Q: The target is ribonuclease P protein component 2 from a Candidatus Aenigmatarchaeota archaeon: MMRVEDKPKLLPPSMRERERYIVFEVISKGDFSYDELSRSIWFTTLAFLGELGASSCGIKLIRNLWDERTKRGVIRCFHNKIEEIRSALTMIRKIGNEDVIVHVLGVTGTIKSAKRKFLGHYYLNDFGERDEG

The starting binder is a nanobody, numbered sequentially along its chain: QVQLVESGGGLVQAGGSLRLSCAASGYTFSISSMGWFRQAPGKEREGVAAMQLDSGSILYADSVKGRFTISRDKGKNTVYLQMDSLKPEDTATYYCAAVEMDEDGDALIHWGQGTQVTVSS

This is the structural model for those sequences.
């Protein structure tokens, strides 16, 4: 039980300790652009911005970690926003004109961990897919 | 900077209707989404309705489904909220919000100043 409860604690505010990386995958028959993906993610998170009204930025879709072939990406957010972001992602039903399902693969504390856990599968799949193509 | 111009609030009896409008101007990049939020005194701001302007996707809060309708002017960054069958529980300050996507794909979220809707019983 963590708490920031009624007992004050002198903890240094560390942005790294408060940030998490949500790794997700988009399942769809067709393709879409990164810009379309980004718009859909922000559209769904806008619906939940009631608690984020003063703060627009715990959330960042990380462009250089988006992989068009595997349709996997990474969202950085504050650790206390993970469940809101997970909910927003699962509510996405369209990206551009594509019907989609968005699946959260995992949550990590660092980008290095996200890359290691999920980029290895990407490299193996990329190699196999290129042999087929 | 981006300005959101809201209008259409007011006082109405239960069962009545109001139509809110919001127009975005002064943006540097494209506006990808617009929506309406509301906040009653002592409560957290909550989403009411939102529209993704490129796809036409729409989301409503469960509490307003079937009573409120979000719409837009084609080719403009103006949205409307038609509020029918209003209830006293709909009383709140209604805020327009717009998402501007910059060149890096980051969202800049803009808020209107709000317009009061009061529904008397």
């Amino acid at each position: 039980m963590m708490r920031v409860e009624d007992k004050p604690k002198l903890l240094p505010p560390s942005m790294r300790e408060r940030e998490r990386y949500i790794v997700f995958e988009v399942i769809s028959k067709g393709d879409f652009s990164y810009d379309e993906l980004s718009r859909s993610i922000w559209f769904t998170t806008l619906a939940f911005l009631g608690e984020l009204g003063a703060s627009s930025c715990g959330i960042k879709l990380i462009r250089n970690l988006w992989d068009e072939r595997t349709k996997r990406g990474v969202i950085r957010c504050f650790h206390n926003k993970i469940e809101e972001i997970r909910s927003a992602l699962t509510m996405i039903r369209k990206i551009g004109n594509e019907d989609v399902i968005v699946h959260v693969l995992g949550v990590t504390g660092t980008i290095k961990s996200a890359k290691r856990k999920f980029l290895g599968h990407y490299y193996l799949n990329d190699f196999g897919e290129r042999d087929e193509g | 900077q981006v300005q959101l111009v809201e209008s259409g609030g007011g006082l109405v009896q239960a069962g009545g209707s109001l139509r809110l409008s919001c127009a975005a101007s002064g943006y540097t990049f494209s506006i990808s989404s617009m929506g309406w939020f509301r906040q009653a005194p002592g409560k957290e701001r909550e989403g009411v309705a939102a529209m993704q302007l490129d796809s036409g996707s729409i989301l409503y809060a469960d509490s307003v489904k079937g009573r409120f309708t979000i719409s837009r002017d084609k080719g403009k960054n103006t949205v409307y909220l038609q509020m029918d069958s209003l209830k006293p529980e709909d009383t709140a300050t209604y805020y327009c919000a717009a998402v501007e996507m910059d060149e890096d794909g980051d969202a800049l979220i803009h808020w209107g100043q709000g317009t009061q809707v009061t529904v008397s019983s």

A: All structures and binding effects here are computed estimates, untested by experiment.

Q: The binder's A107, in CDR3, rests against the target's W42. If I order the A107G variant, should I expect better or worse binding?

A: Better; predicted binding improves. Glycine only grazes W42, but the binder's V99 now reaches that ring and its A50 meets the target's A47, while its Q52 loses a hydrogen bond to the target's S40. Removing the methyl may let the loop settle closer. This becomes the parent sequence, on which further substitutions are made.

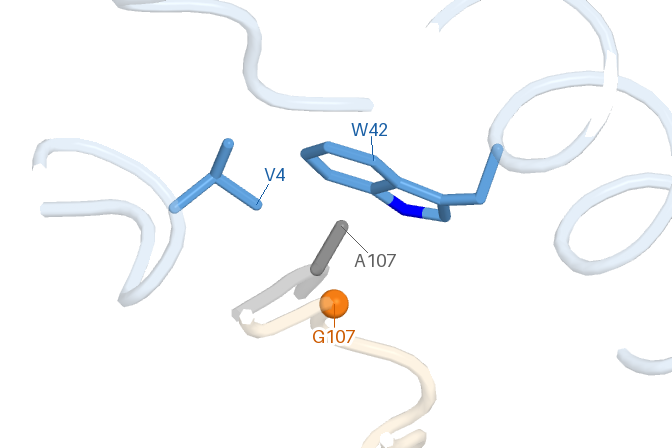
A107G beside the target's V4 and W42, with the old side chain gray, the new one orange and target residues blue. Here and below, any dashes link polar atoms that lie close in one sampled model; the text goes by what most predictions agree on, which may be fewer bonds.

Q: In CDR2, L59 touches the target's F43 and A47; in CDR3, M101 touches its S38 and W42. What happens with L59I+M101L?

A: Binding is predicted to improve. Both keep their partners, with I59 adding the target's F48 and L101 its R39. The backbones of the binder's D104 and G105 gain hydrogen bonds to the target's Y34 and W42, though G105 loses one to S38. The branched side chains may fit more snugly, but neither can be credited alone. Both join the parent sequence.

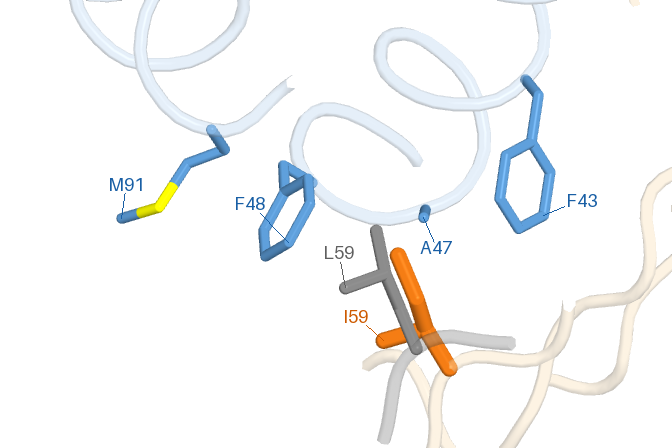
L59I with the target's F43, A47, F48 and M91.

Q: S32 in CDR1 lies against the target's R39. Does S32I strengthen the binder's hold?

A: No, predicted binding gets much weaker. The model cannot place this variant on the target with confidence, so there are no reliable contacts to interpret. The position may lack room for a larger side chain. S32 stays.

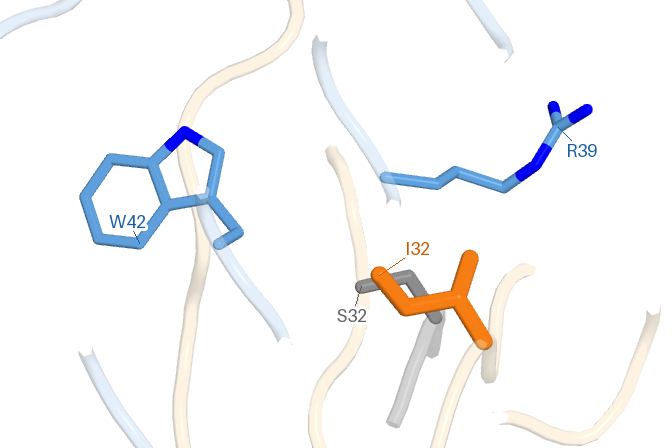
S32I near the target's R39 and W42.

Q: Consider I59L+E103D. The binder's I59 contacts the target's F43, A47 and F48, and the backbone of E103 in CDR3 hydrogen-bonds to its R63. Does the pair raise, lower or preserve binding?

A: It lowers predicted binding. Leucine keeps all three partners, but D103 makes no stable contact, and the binder's W111 leaves the target's G50. Losing the R63 bond may matter, though the two substitutions cannot be separated. Neither is kept.

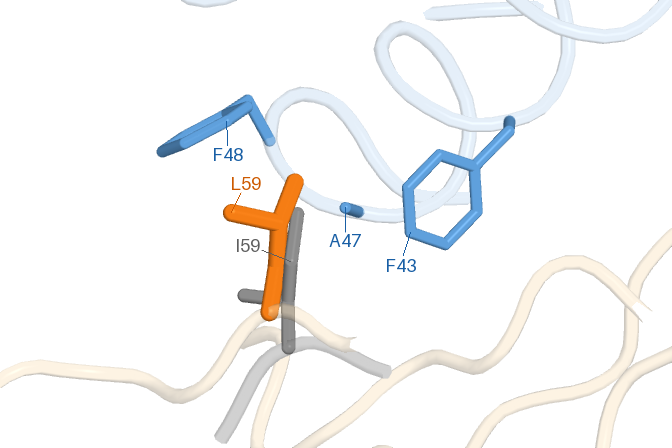
I59L with the target's F43, A47 and F48.

Q: A97, at the base of CDR3, just brushes the target's L46. Would A97M bind better or worse than the parent sequence?

A: Much worse, by prediction. Methionine does press against L46, but the binder's framework residue F37 loses the target's L46 and G50, and its A50 loses A47. The long side chain probably wedges apart surfaces that already fit, so alanine remains.

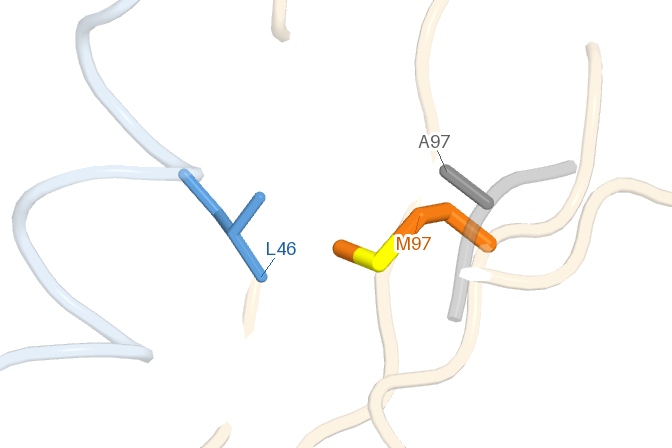
A97M beside the target's L46.

Q: The binder's L101 sits against the target's S38, R39 and W42. What does L101F do?

A: Expected binding falls sharply. Phenylalanine touches the same residues, but the binder shifts. Despite some new packing elsewhere, its S33 loses the target's F43, V99 loses W42, and E103 loses its bond to R63. The ring seems too bulky for this spot, and leucine stays.

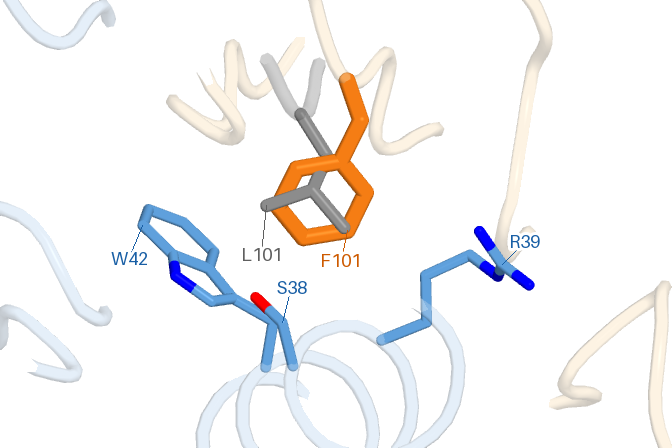
L101F among the target's S38, R39 and W42.

Q: A50 in CDR2 contacts the target's A47, and the binder's G107 hardly meets the target's W42. Does A50M+G107L tighten the interaction?

A: No, the modelled binding is far weaker. M50 reaches the target's F43 and L107 lies on W42, but the binder moves again. Its F37 loses the target's G50, V99 loses W42, and E103 loses R63. Added bulk at either position or both probably displaces it. The pair is dropped.

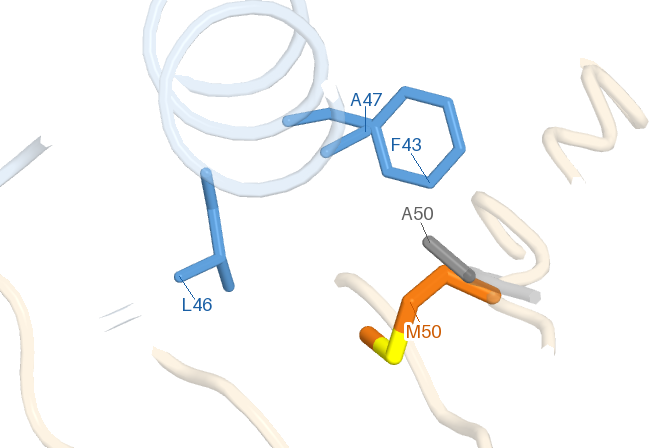
A50M with the target's F43, L46 and A47.

Q: Take D106N in CDR3, where the aspartate forms a salt bridge with the target's K60. Does binding rise, fall or hold?

A: It rises in the prediction. Asparagine gives up the salt bridge, but nestles against the target's W42, K60 and L61 and hydrogen-bonds to the L61 backbone. The binder's G105 also regains its bond to the target's S38. A neutral amide can donate a hydrogen bond and costs less to bury than a charge, which may explain the gain. D106N enters the parent sequence.

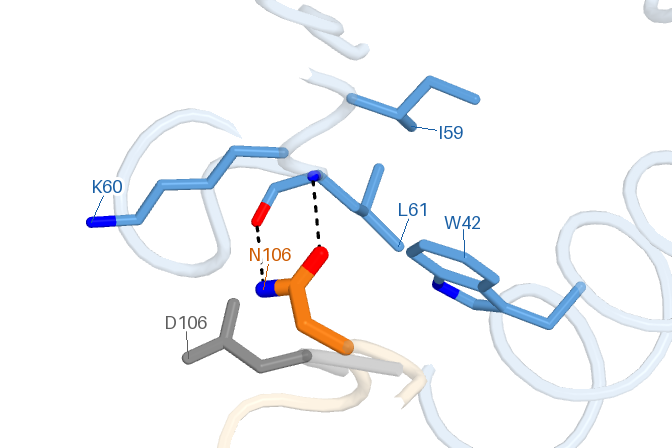
D106N with the target's W42, I59, K60 and L61.

Q: The binder's I59 covers the target's F43, A47 and F48. Is an I59N variant a better or worse binder?

A: Neither; predicted binding is about the same. Asparagine keeps A47 and F48 but lets go of F43. Other binder residues also cover that ring, which may be why a neutral polar group is tolerated here. The parent sequence keeps isoleucine.

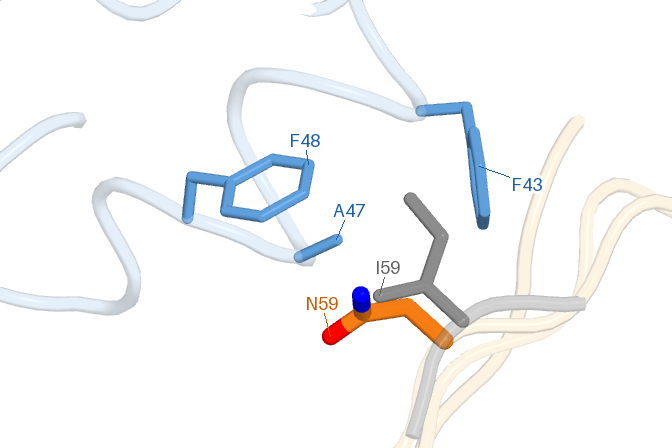
I59N beside the target's F43, A47 and F48.

Q: The binder's A50 now touches the target's F43 and A47. What happens if we go with A50V?

A: Little changes in the computed binding. Valine adds the target's L46, while the binder's N106 slips off the target's W42. There seems to be room for modest growth but no net reward, so alanine is retained.

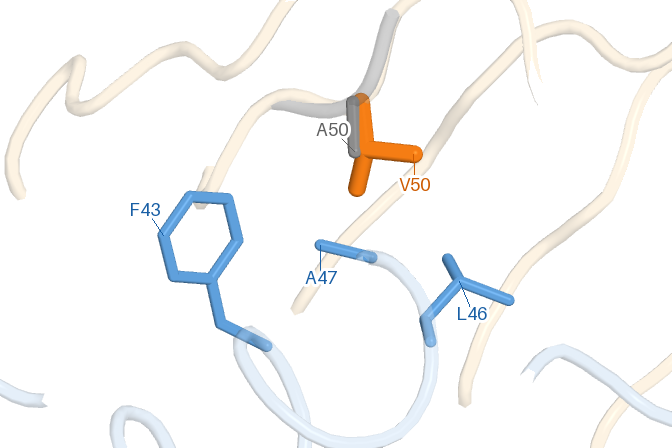
A50V with the target's F43, L46 and A47.

Q: Q52 in CDR2 leans on the target's R39 and F43, and the binder's D104 backbone hydrogen-bonds to the target's Y34. Does Q52M+D104L strengthen binding?

A: No, it is predicted to weaken. Both new residues keep those contacts. The binder's S30 loses a hydrogen bond to the target's R39, while its D54 gains a salt bridge there. Replacing polar side chains with greasy ones may be costly without new packing partners, but neither substitution can be singled out. Both are left behind.

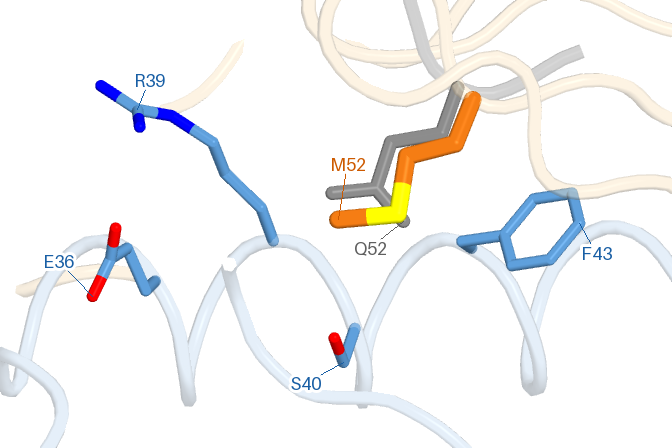
Q52M near the target's E36, R39, S40 and F43.

Q: Consider G105S. This CDR3 glycine hydrogen-bonds through its backbone to the target's S38 and W42. Is binding raised, lowered or preserved?

A: Greatly lowered, according to the model. Serine keeps both bonds, touches the target's Y34 and hydrogen-bonds to its D35. But the binder's D104 loses its bond to Y34, N106 loses W42, and S30 loses R39. The loop probably depends on glycine's small size or backbone freedom, and G105 stays.

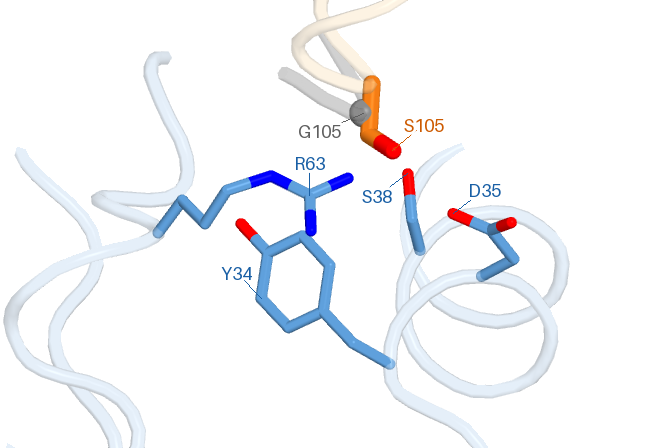
G105S with the target's Y34, D35, S38 and R63.

Q: V99 in CDR3 contacts the target's W42 and L46, and the binder's G105 has those backbone bonds to S38 and W42. Would V99L+G105L bind better or worse?

A: Predicted binding is much worse. L99 keeps its partners, and L105 lies against the target's Y34, D35 and S38, but of its backbone bonds only the one to W42 survives. The binder's E103, D104 and S30 lose their hydrogen bonds too. Given the serine result, losing glycine could be explanation enough, leaving the effect of V99L unknown. Neither carries forward.

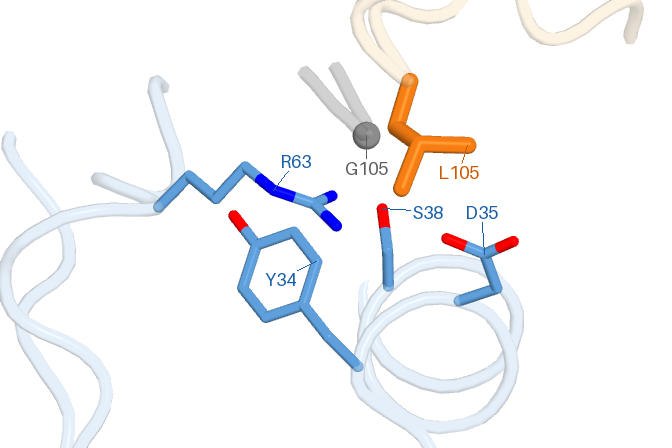
G105L with the target's Y34, D35, S38 and R63.

Q: The binder's A50 and I59 both touch the target's F43 and A47, with I59 also on F48. What comes of A50G+I59D?

A: Binding is expected to drop steeply. Glycine scarcely reaches F43, and aspartate keeps only that ring. The binder's S57 also loses F43, and its V99 loses the target's W42 and L46. Since asparagine is tolerated at 59, the likely causes are a charge against this hydrophobic patch, a gap at 50, or both. The parent sequence stands.

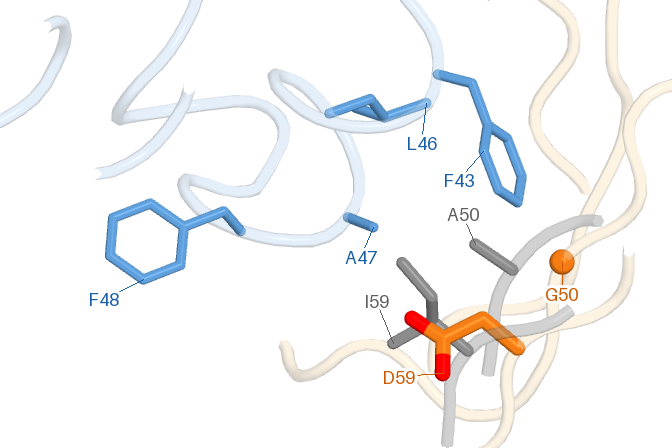
A50G+I59D with the target's F43, L46, A47 and F48.

Q: The binder's L101 currently lies on the target's R39 and W42. Does L101Q give a firmer hold?

A: No, modelled binding gets weaker. Glutamine keeps both contacts and hydrogen-bonds to the target's S38, but the binder's N106 loses the target's W42 and L61, and S30 loses R39. Together with the phenylalanine result, this suggests that the site prefers a medium-sized aliphatic group. Leucine remains.

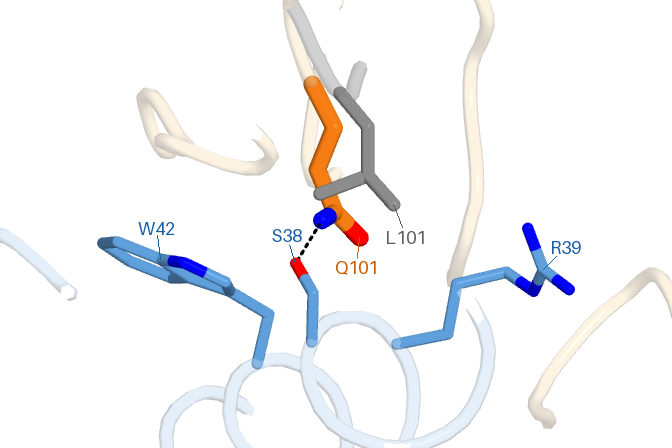
L101Q among the target's S38, R39 and W42.

Q: Now Q52L alone, replacing the binder's glutamine against the target's R39 and F43. Does it raise, lower or preserve binding?

A: The prediction is lower. Leucine touches the same residues. As in the variant containing Q52M, the binder's D54 gains a salt bridge to R39 while S30 loses its hydrogen bond; here its G105 also loses the bond to the target's S38. Glutamine may better suit the polar surroundings of R39, and it is kept.

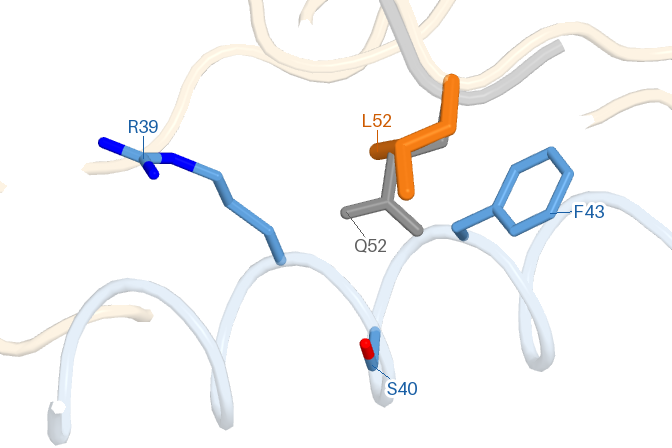
Q52L beside the target's R39, S40 and F43.

Q: The binder's S32 still rests on the target's R39. Should I expect better or worse binding from S32R?

A: Far worse predicted binding. Arginine touches R39, bringing positive charges together. The binder's D54 pairs with R39, but S30 loses its bond there and N106 loses the target's W42 and L61. Repulsion probably contributes, though the poor result with uncharged isoleucine suggests size matters too. Serine stays.

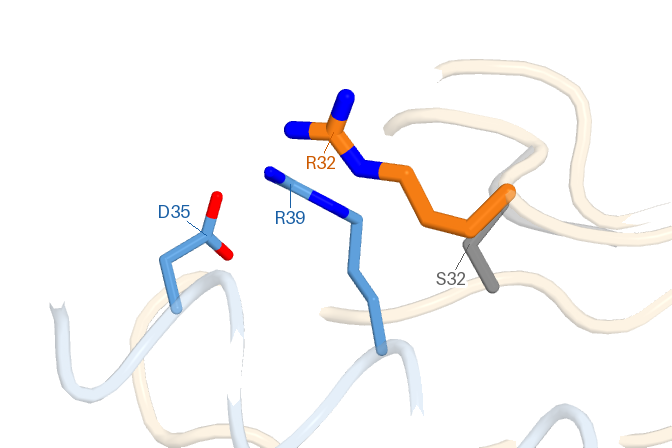
S32R near the target's D35 and R39.

Q: Which design comes out best overall?

A: The one carrying L59I+M101L+D106N+A107G, which is predicted to bind far better than the start and has a confidently modelled interface. Its sequence is: QVQLVESGGGLVQAGGSLRLSCAASGYTFSISSMGWFRQAPGKEREGVAAMQLDSGSIIYADSVKGRFTISRDKGKNTVYLQMDSLKPEDTATYYCAAVELDEDGNGLIHWGQGTQVTVSS

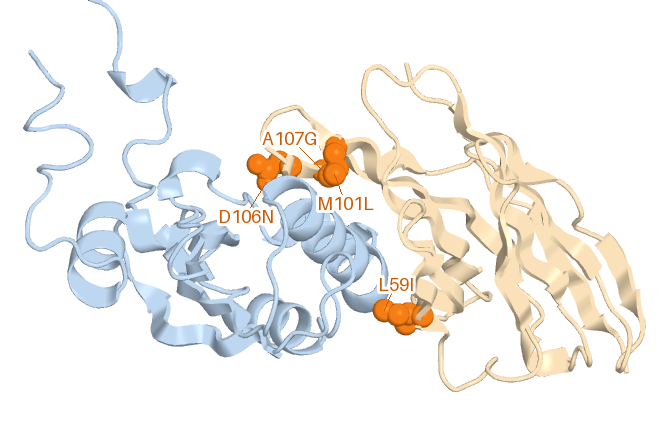
The final complex, with the target pale blue, the binder pale orange and side chains that differ from the start as orange spheres.

Q: What does this target want from a binder?

A: The predictions favor close, uncrowded packing along the target's helical face at R39, W42, F43, L46 and A47. On the binder, that means F37 and V99 against L46, leucine at 101 against W42, alanine or valine at 50, and an uncharged residue such as isoleucine or asparagine at 59.

They favor a CDR3 with glycines at 105 and 107, backbone hydrogen bonds from positions 103 to 105, and asparagine at 106 to engage the target's L61 backbone. Around the target's R39, they favor a small serine at binder position 32 and a polar glutamine at 52.

They disfavor bulk at binder positions 32 and 97, an aromatic ring or polar amide at 101, even a small side chain at 105, and positive charge beside the target's R39. An added contact tends not to improve predicted binding when it disturbs those already in place.